# A nanobody at the helix and loop surface of Peptidase P60

The site on Peptidase P60 from Rhizobium poses a problem of mixed chemistry. Nonpolar side chains lie among charged ones, while helix ends and loops expose backbone groups that can form hydrogen bonds. A binder must cover the greasy parts without stranding polar groups away from water.

Target sequence: MSAAGERIVAVAETWIGTPYRHQGATRGIGCDCIGLIRGIWRELYGEEPEPVAPYAPDWAERGGEDRLLVAGIRLFGPALGVGQMQPGDLLLFRWRPDTMVKHAGILAGPSHFIHAYEQMAVTRSVLVPSWRRKIAAVHRFPTARDEGQSPASK

Starting nanobody: QVQLVESGGGSVQAGGSLRLSCAASGTASSLNSFGWFRQAPGKEREGVAALDKLFEKTYYADSVKGRFTVSLDNAKNTVYLQMNSLKPEDTALYYCAARKGITLRPFDPSKYSYWGQGTQVTVSA

Folding the sequences together gives this model.
Amino acid sequence: MSAAGERIVAVAETWIGTPYRHQGATRGIGCDCIGLIRGIWRELYGEEPEPVAPYAPDWAERGGEDRLLVAGIRLFGPALGVGQMQPGDLLLFRWRPDTMVKHAGILAGPSHFIHAYEQMAVTRSVLVPSWRRKIAAVHRFPTARDEGQSPASK
Amino acid sequence: QVQLVESGGGSVQAGGSLRLSCAASGTASSLNSFGWFRQAPGKEREGVAALDKLFEKTYYADSVKGRFTVSLDNAKNTVYLQMNSLKPEDTALYYCAARKGITLRPFDPSKYSYWGQGTQVTVSA
């Protein structure tokens, strides 16, 4: 496990037990799945990634475009292959192949991930085959780019 | 609070070397980003080198790549800037800067919360 991955998992572990609250993003007080990711980002980078617009519980299915999938690419860069995932990576999930991404978590080990699941608290769950099949994208927390050389978006 | 104190500046002939130090004190163990900036008379302050402790990455301005090296001694909370093959255009007041979180814009001065007083580097032809 890389040093960055260890740090990200350690931050995510401090959120375990945070109650589920729609649109929450505060460790120990309440968060939803997006709020957990925003909270971890804030602790790593010292600033919010981008404003999350107010949303209803079925928010992922109201737009026409897969907003979480697009936001993942915009904030974290191109998705990685599932075979490249490592602890500390963002996992994005869709419940069915023809639905939008609706859930997110942090890979915490080879077979576990940390997430805020509705009507529960932030918890560590086993990444059993049924969860693995729902993975829609894998993203790595970003680093700065060199001055004068920016990779083209793809 | 965090305090940053630079040292190691001075005068050197072109082609020479200097090593700057930036000692961080206070709650310095919580710092994850460090930057070296410089400002020559009549010019804007510019980023020179930066270091992200968490991801173990370094960043350099094009004008100093291959000549300057930034490093961190974690045990002493001290950041170094090794400057080799110095040129007269490297003459400037050099500042150390730090922030708690990582930044995706390491050469943006507005991203840094803590600053040293600066140390002068003068490179003669």
């Amino acid at each position: 496990m890389s040093a960055a991955g260890e740090r990200i998992v350690a931050v995510a572990e401090t959120w375990i037990g945070t109650p589920y609250r729609h649109q929450g993003a505060t460790r120990g007080i309440g968060c939803d799945c997006i709020g957990l990711i925003r909270g971890i980002w804030r602790e790593l980078y010292g600033e919010e990634p981008e404003p999350v617009a107010p949303y209803a519980p079925d928010w992922a299915e109201r737009g026409g475009e897969d907003r979480l999938l697009v936001a993942g690419i915009r904030l974290f860069g191109p998705a990685l292959g599932v075979g490249q995932m490592q602890p500390g990576d963002l996992l994005l999930f869709r419940w069915r192949p023809d639905t939008m991404v609706k859930h997110a978590g942090i890979l915490a080990g080879p077979s576990h991930f940390i997430h805020a699941y509705e009507q529960m608290a932030v918890t560590r769950s086993v990444l059993v085959p049924s969860w693995r099949r729902k993975i829609a994208a894998v993203h790595r927390f970003p680093t700065a780019r060199d001055e004068g050389q920016s990779p083209a978006s793809k | 609070q965090v305090q940053l104190v630079e040292s190691g500046g001075g005068s050197v002939q072109a082609g020479g070397s200097l090593r700057l130090s930036c000692a961080a004190s206070g709650t310095a163990s919580s710092l994850n980003s460090f930057g070296w900036f410089r400002q020559a008379p009549g010019k804007e302050r510019e980023g020179v080198a930066a270091l992200d402790k968490l991801f173990e990455k370094t960043y350099y301005a094009d004008s100093v790549k291959g000549r300057f090296t930034v490093s961190l001694d974690n045990a002493k909370n001290t950041v170094y800037l090794q400057m080799n093959s110095l040129k007269p255009e490297d003459t400037a007041l050099y500042y150390c800067a730090a922030r708690k979180g990582i930044t995706l814009r390491p050469f943006d001065p507005s991203k840094y919360s803590y600053w040293g007083q600066g140390t002068q580097v003068t490179v003669s032809a």

No experimental measurements are used here, and structures and binding effects alike are computational predictions. Numbering runs sequentially along each chain, without an antibody scheme. Each trial makes one mutation in the working design, the best so far. Mutated residues belong to the binder, and the residues they touch belong to the target.

## CDR2 and CDR3 around target residues 143 to 145

The first trial examines Tyr59Lys in CDR2, where tyrosine hydrogen-bonds to the backbone of Ala144 and rests against Ala144 and Arg145. Predicted binding is diminished, so tyrosine stays. Lysine only grazes Asp146, and the pose shifts, bringing binder Leu54 onto Ala4 and binder Phe55 onto Phe141. These gains apparently cannot replace a rigid ring that both packs and positions a hydroxyl.

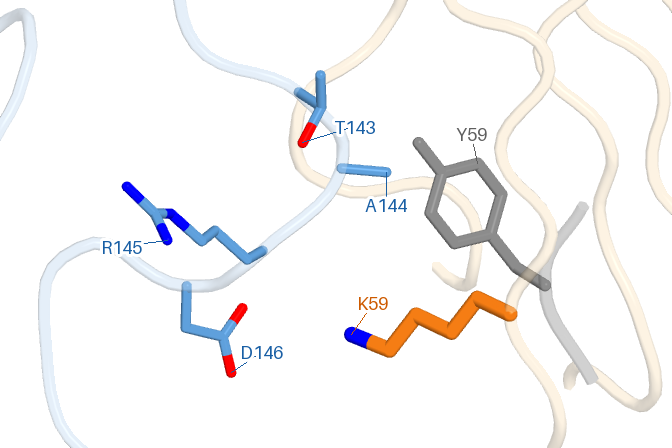
Tyr59Lys near target residues 143 to 146, with the old side chain gray, the new one orange and the target blue. The close-ups each come from a single predicted structure, whose polar contacts are dashed; some don't hold up in repeat predictions, and the text doesn't count them.

Ile102Tyr alters a CDR3 residue that lies against Tyr45 and makes a backbone-to-backbone hydrogen bond with Leu44. When you put it into the binder, predicted affinity falls, and isoleucine is retained. Tyrosine keeps both interactions and adds contact with Thr143 and a hydrogen bond to the Ala144 backbone, while binder Leu104 reaches Trp41. The contacts do not explain the loss, though the ring may be too bulky to sit comfortably.

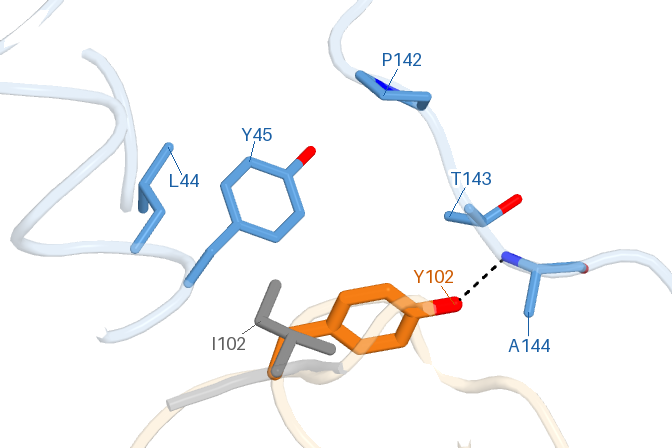
Ile102Tyr with target Leu44, Tyr45, Thr143 and Ala144.

Phe55Asp replaces a CDR2 ring that sits on Ala4 and Thr143. What it does to predicted binding is weaken it greatly, and it is discarded. No reliable pose emerges. Aspartate probably pays heavily for shedding water against a surface that offers its charge little in return.

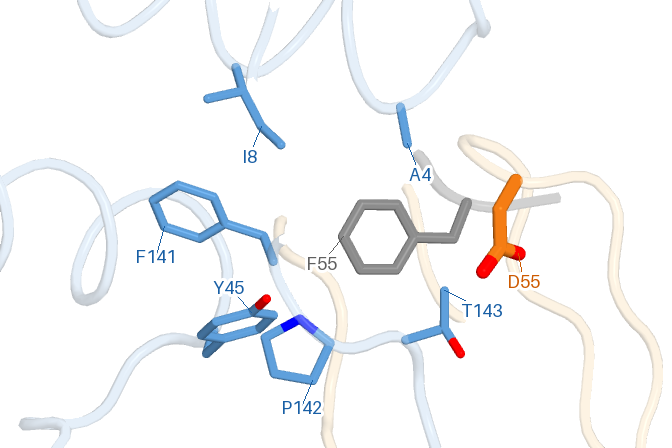
Phe55Asp with target Ala4, Ile8, Phe141 and Thr143.

## CDR3 along the Tyr45 and Glu147 segments

Phe107Trp enlarges a ring that leans on Glu147. The prediction: a better binder, which becomes the working design. Tryptophan lies against Gln149 instead. Elsewhere, binder Leu54 meets Ala4, binder Tyr59 meets Asp146, and binder Arg99 forms a salt bridge with Glu47. The indole, with its NH group, may suit this polar loop better than a plain phenyl ring, although the gain could be spread across the interface.

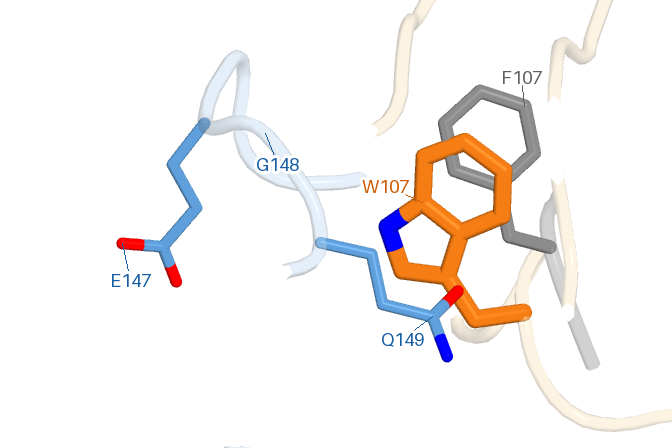
Phe107Trp beside target Glu147, Gly148 and Gln149.

Next, Ile102Thr is examined. Isoleucine now touches both Leu44 and Tyr45 and retains its backbone bond to Leu44. Predicted binding is enhanced, and threonine is carried forward. It preserves that bond and the Tyr45 contact, even as the model loses binder Tyr59's contact with Asp146 and the salt bridges from binder Arg105 and Lys111 to Glu50. A smaller side chain may let the two backbones meet with less strain.

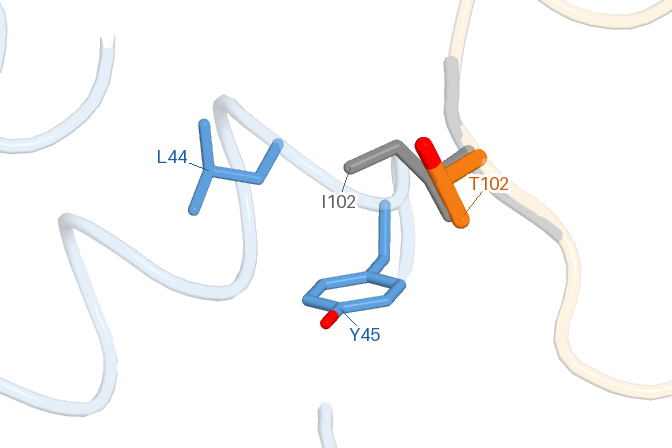
Ile102Thr against target Leu44 and Tyr45.

Arg99Pro removes an arginine that hydrogen-bonds to the backbone of Tyr45. With it in the binder, predicted affinity falls steeply, so arginine remains. Proline makes no lasting contact with the target. Its ring also restricts the backbone and eliminates an amide hydrogen, so the likely harm is to the shape of CDR3.

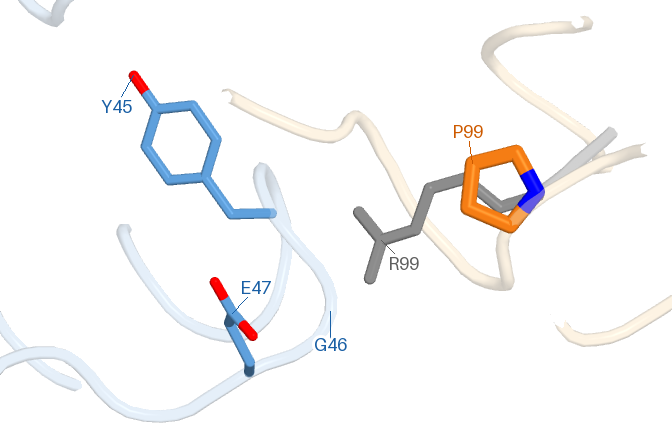
Arg99Pro near target Tyr45, Gly46 and Glu47.

Leu104Glu changes a residue nestled among Trp41, Tyr45, Pro142 and Thr143. The computed effect is to weaken binding severely, and leucine is kept. The model finds no dependable placement for the binder. A carboxylate is probably too costly to bury among aromatic rings and proline, which suit a hydrocarbon side chain.

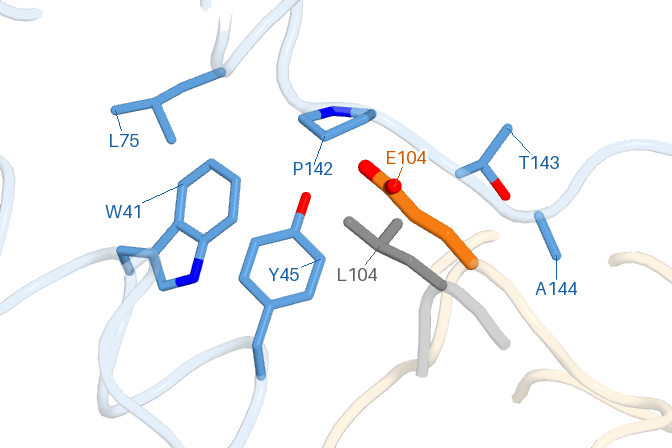
Leu104Glu among target Trp41, Tyr45, Pro142 and Thr143.

Thr102Val swaps a hydroxyl for a methyl at the residue that touches Tyr45 and bonds to the Leu44 backbone. The prediction: essentially no change in binding, so threonine stays. Valine keeps both interactions and also packs against Leu44. Since these similarly shaped residues do about equally well, while isoleucine and tyrosine fare worse, size seems to matter more than polarity.

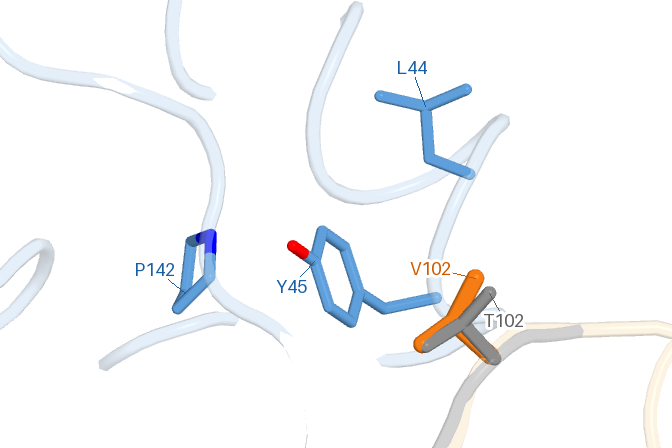
Thr102Val with target Leu44, Tyr45 and Pro142.

Here Trp107Asn is examined, removing the indole that rests on Gln149. Predicted binding is largely unaffected, and tryptophan is retained. Asparagine hydrogen-bonds to Glu147, the pose shifts, and binder Arg105 and Lys111 regain their salt bridges with Glu50. These polar interactions may offset the lost packing, suggesting that a large ring is optional.

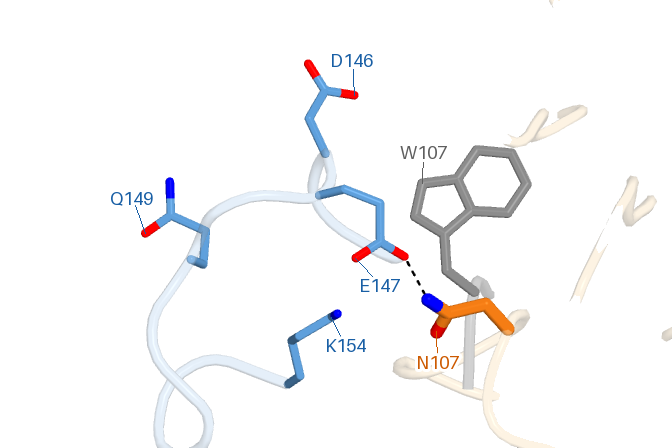
Trp107Asn near target Asp146, Glu147 and Gln149.

Arg99Lys offers a different cation in place of the arginine bonded to the Tyr45 backbone. When it enters the binder, predicted affinity holds, and the working design is unchanged. Lysine makes the same hydrogen bond, so the guanidinium group appears to confer no special advantage.

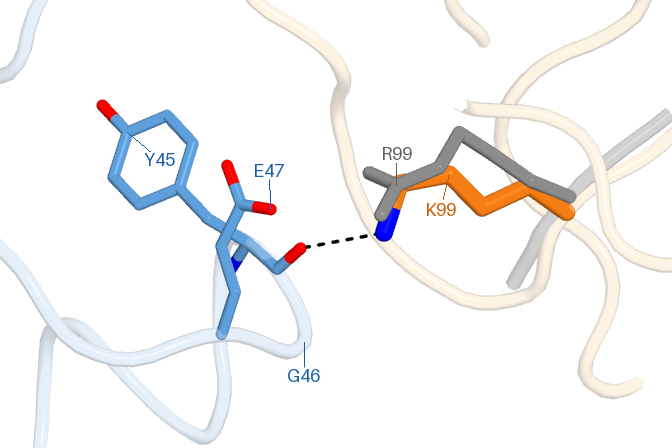
Arg99Lys beside target Tyr45, Gly46 and Glu47.

## CDR3 at the helix end near Gly46

Gly101Tyr adds a side chain where glycine only brushes Leu44 and Tyr45. It is predicted to strengthen binding and joins the working design. Tyrosine spreads across Glu43, Leu44, Tyr45 and Gly46. It probably helps by covering surface that glycine leaves bare, and replacing glycine may also steady the loop.

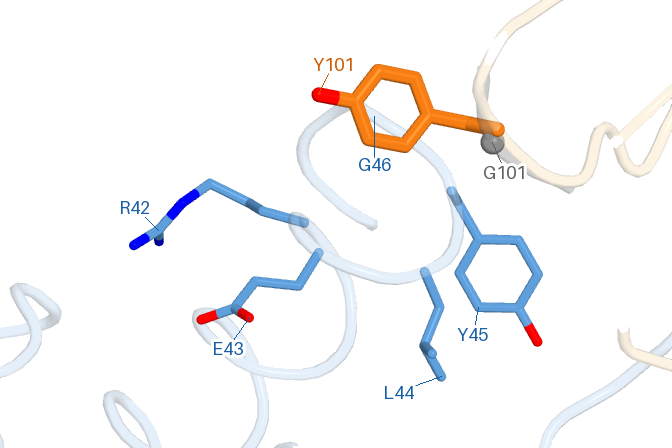
Gly101Tyr over target residues Arg42 to Gly46.

Tyr101Asn trades the ring covering those four residues for a small amide. The prediction: much the same binding, so tyrosine stays. Asparagine hydrogen-bonds to the Glu43 backbone and still touches Leu44, Tyr45 and Gly46, while binder Asp62 meets Gly148. This helix end seems to reward a side chain that reaches it, whether aromatic or not.

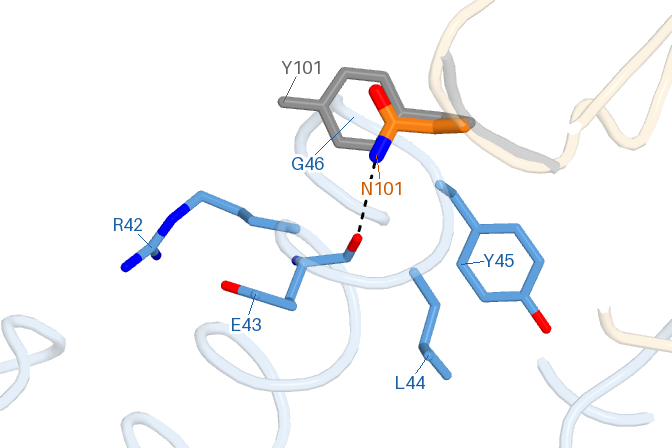
Tyr101Asn with target Glu43, Leu44, Tyr45 and Gly46.

Arg99Val is examined next, removing both the charge and the group that bonds to the Tyr45 backbone. Predicted binding is about unchanged, and arginine remains. Valine has no persistent target contact, so that hydrogen bond appears dispensable. Proline lacks the bond too, which suggests that its penalty comes from its effect on the backbone.

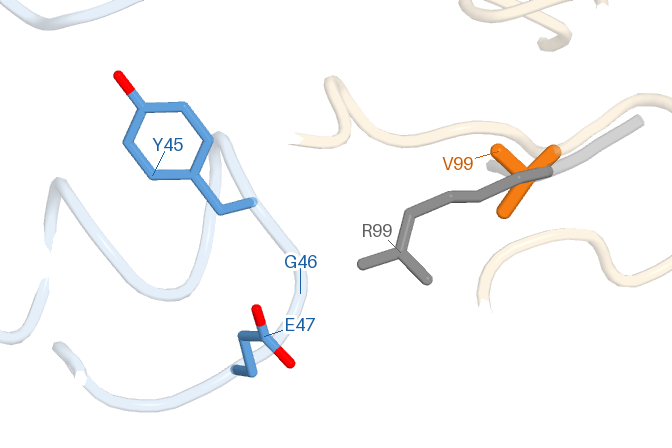
Arg99Val near target Tyr45, Gly46 and Glu47.

## CDR2 against the N-terminal helix

Glu56Asp shortens an acidic side chain that only skims Ala3. When you make this mutation, predicted affinity holds, and glutamate is kept. Aspartate makes no consistent contact, so there is probably little to lose at this peripheral position.

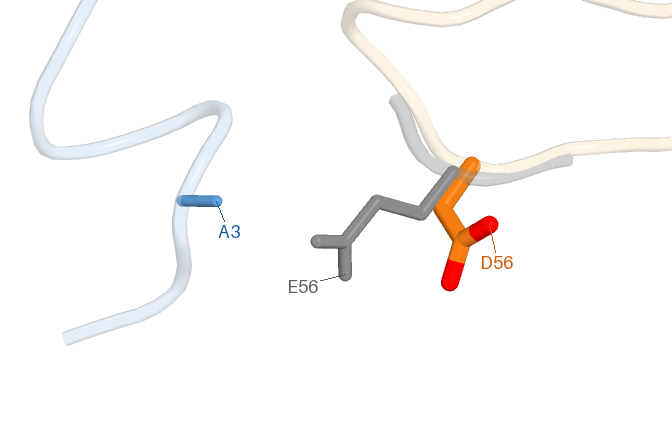
Glu56Asp near target Ala3.

Leu54Phe places a ring where leucine lies against Ala4 and Arg7. The computed effect is to leave binding about as it is, so leucine stays. Phenylalanine touches Arg7, Ile8 and Leu44, and its backbone hydrogen-bonds to Arg7. Binder Phe55 also reaches Ile8, and binder Glu56 forms a salt bridge with Arg7. The contacts do not explain why these additions bring no clear gain.

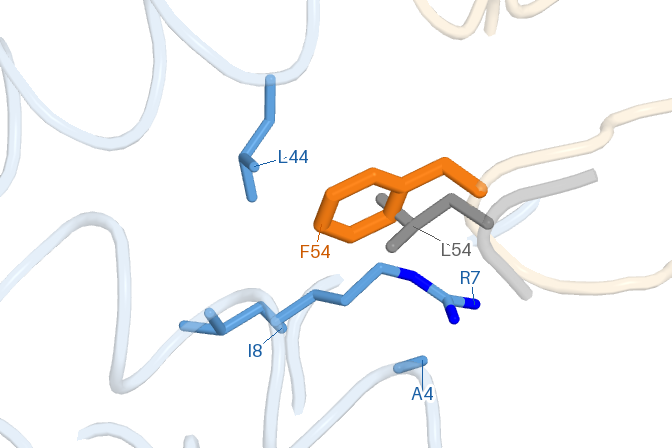
Leu54Phe with target Ala4, Arg7, Ile8 and Leu44.

## The assembled interface

The best design overall combines Phe107Trp, Ile102Thr and Gly101Tyr. It is predicted to bind far better than the starting nanobody, and its interface is modelled with confidence.

Final nanobody: QVQLVESGGGSVQAGGSLRLSCAASGTASSLNSFGWFRQAPGKEREGVAALDKLFEKTYYADSVKGRFTVSLDNAKNTVYLQMNSLKPEDTALYYCAARKYTTLRPWDPSKYSYWGQGTQVTVSA

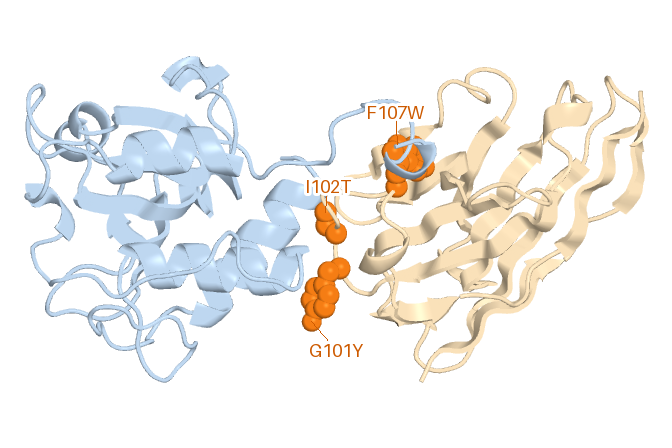
The whole final complex, with the target pale blue, the binder pale orange and the side chains that differ from the start as orange spheres.

## What the target asks of a binder

The predictions favor nonpolar side chains at two anchors: binder Leu104 among target Trp41, Tyr45, Pro142 and Thr143, and binder Phe55 on target Ala4, Phe141 and Thr143. Beside them, binder Tyr59 supplies packing and a hydrogen bond to the backbone of target Ala144.

Binder position 102 does best with a compact threonine or valine, its backbone bonded to target Leu44. Position 101 prefers tyrosine or asparagine to glycine, covering the helix end. At position 107, tryptophan and asparagine serve about equally against the target's polar loop. Other binder positions are more permissive: 99 accepts arginine, lysine or valine, 54 leucine or phenylalanine, and 56 either acid.

The predictions most strongly disfavor acidic residues at the two anchors and proline at 99, and they also count against lysine at 59 and tyrosine at 102. Extra contacts alone are no assurance of better predicted binding.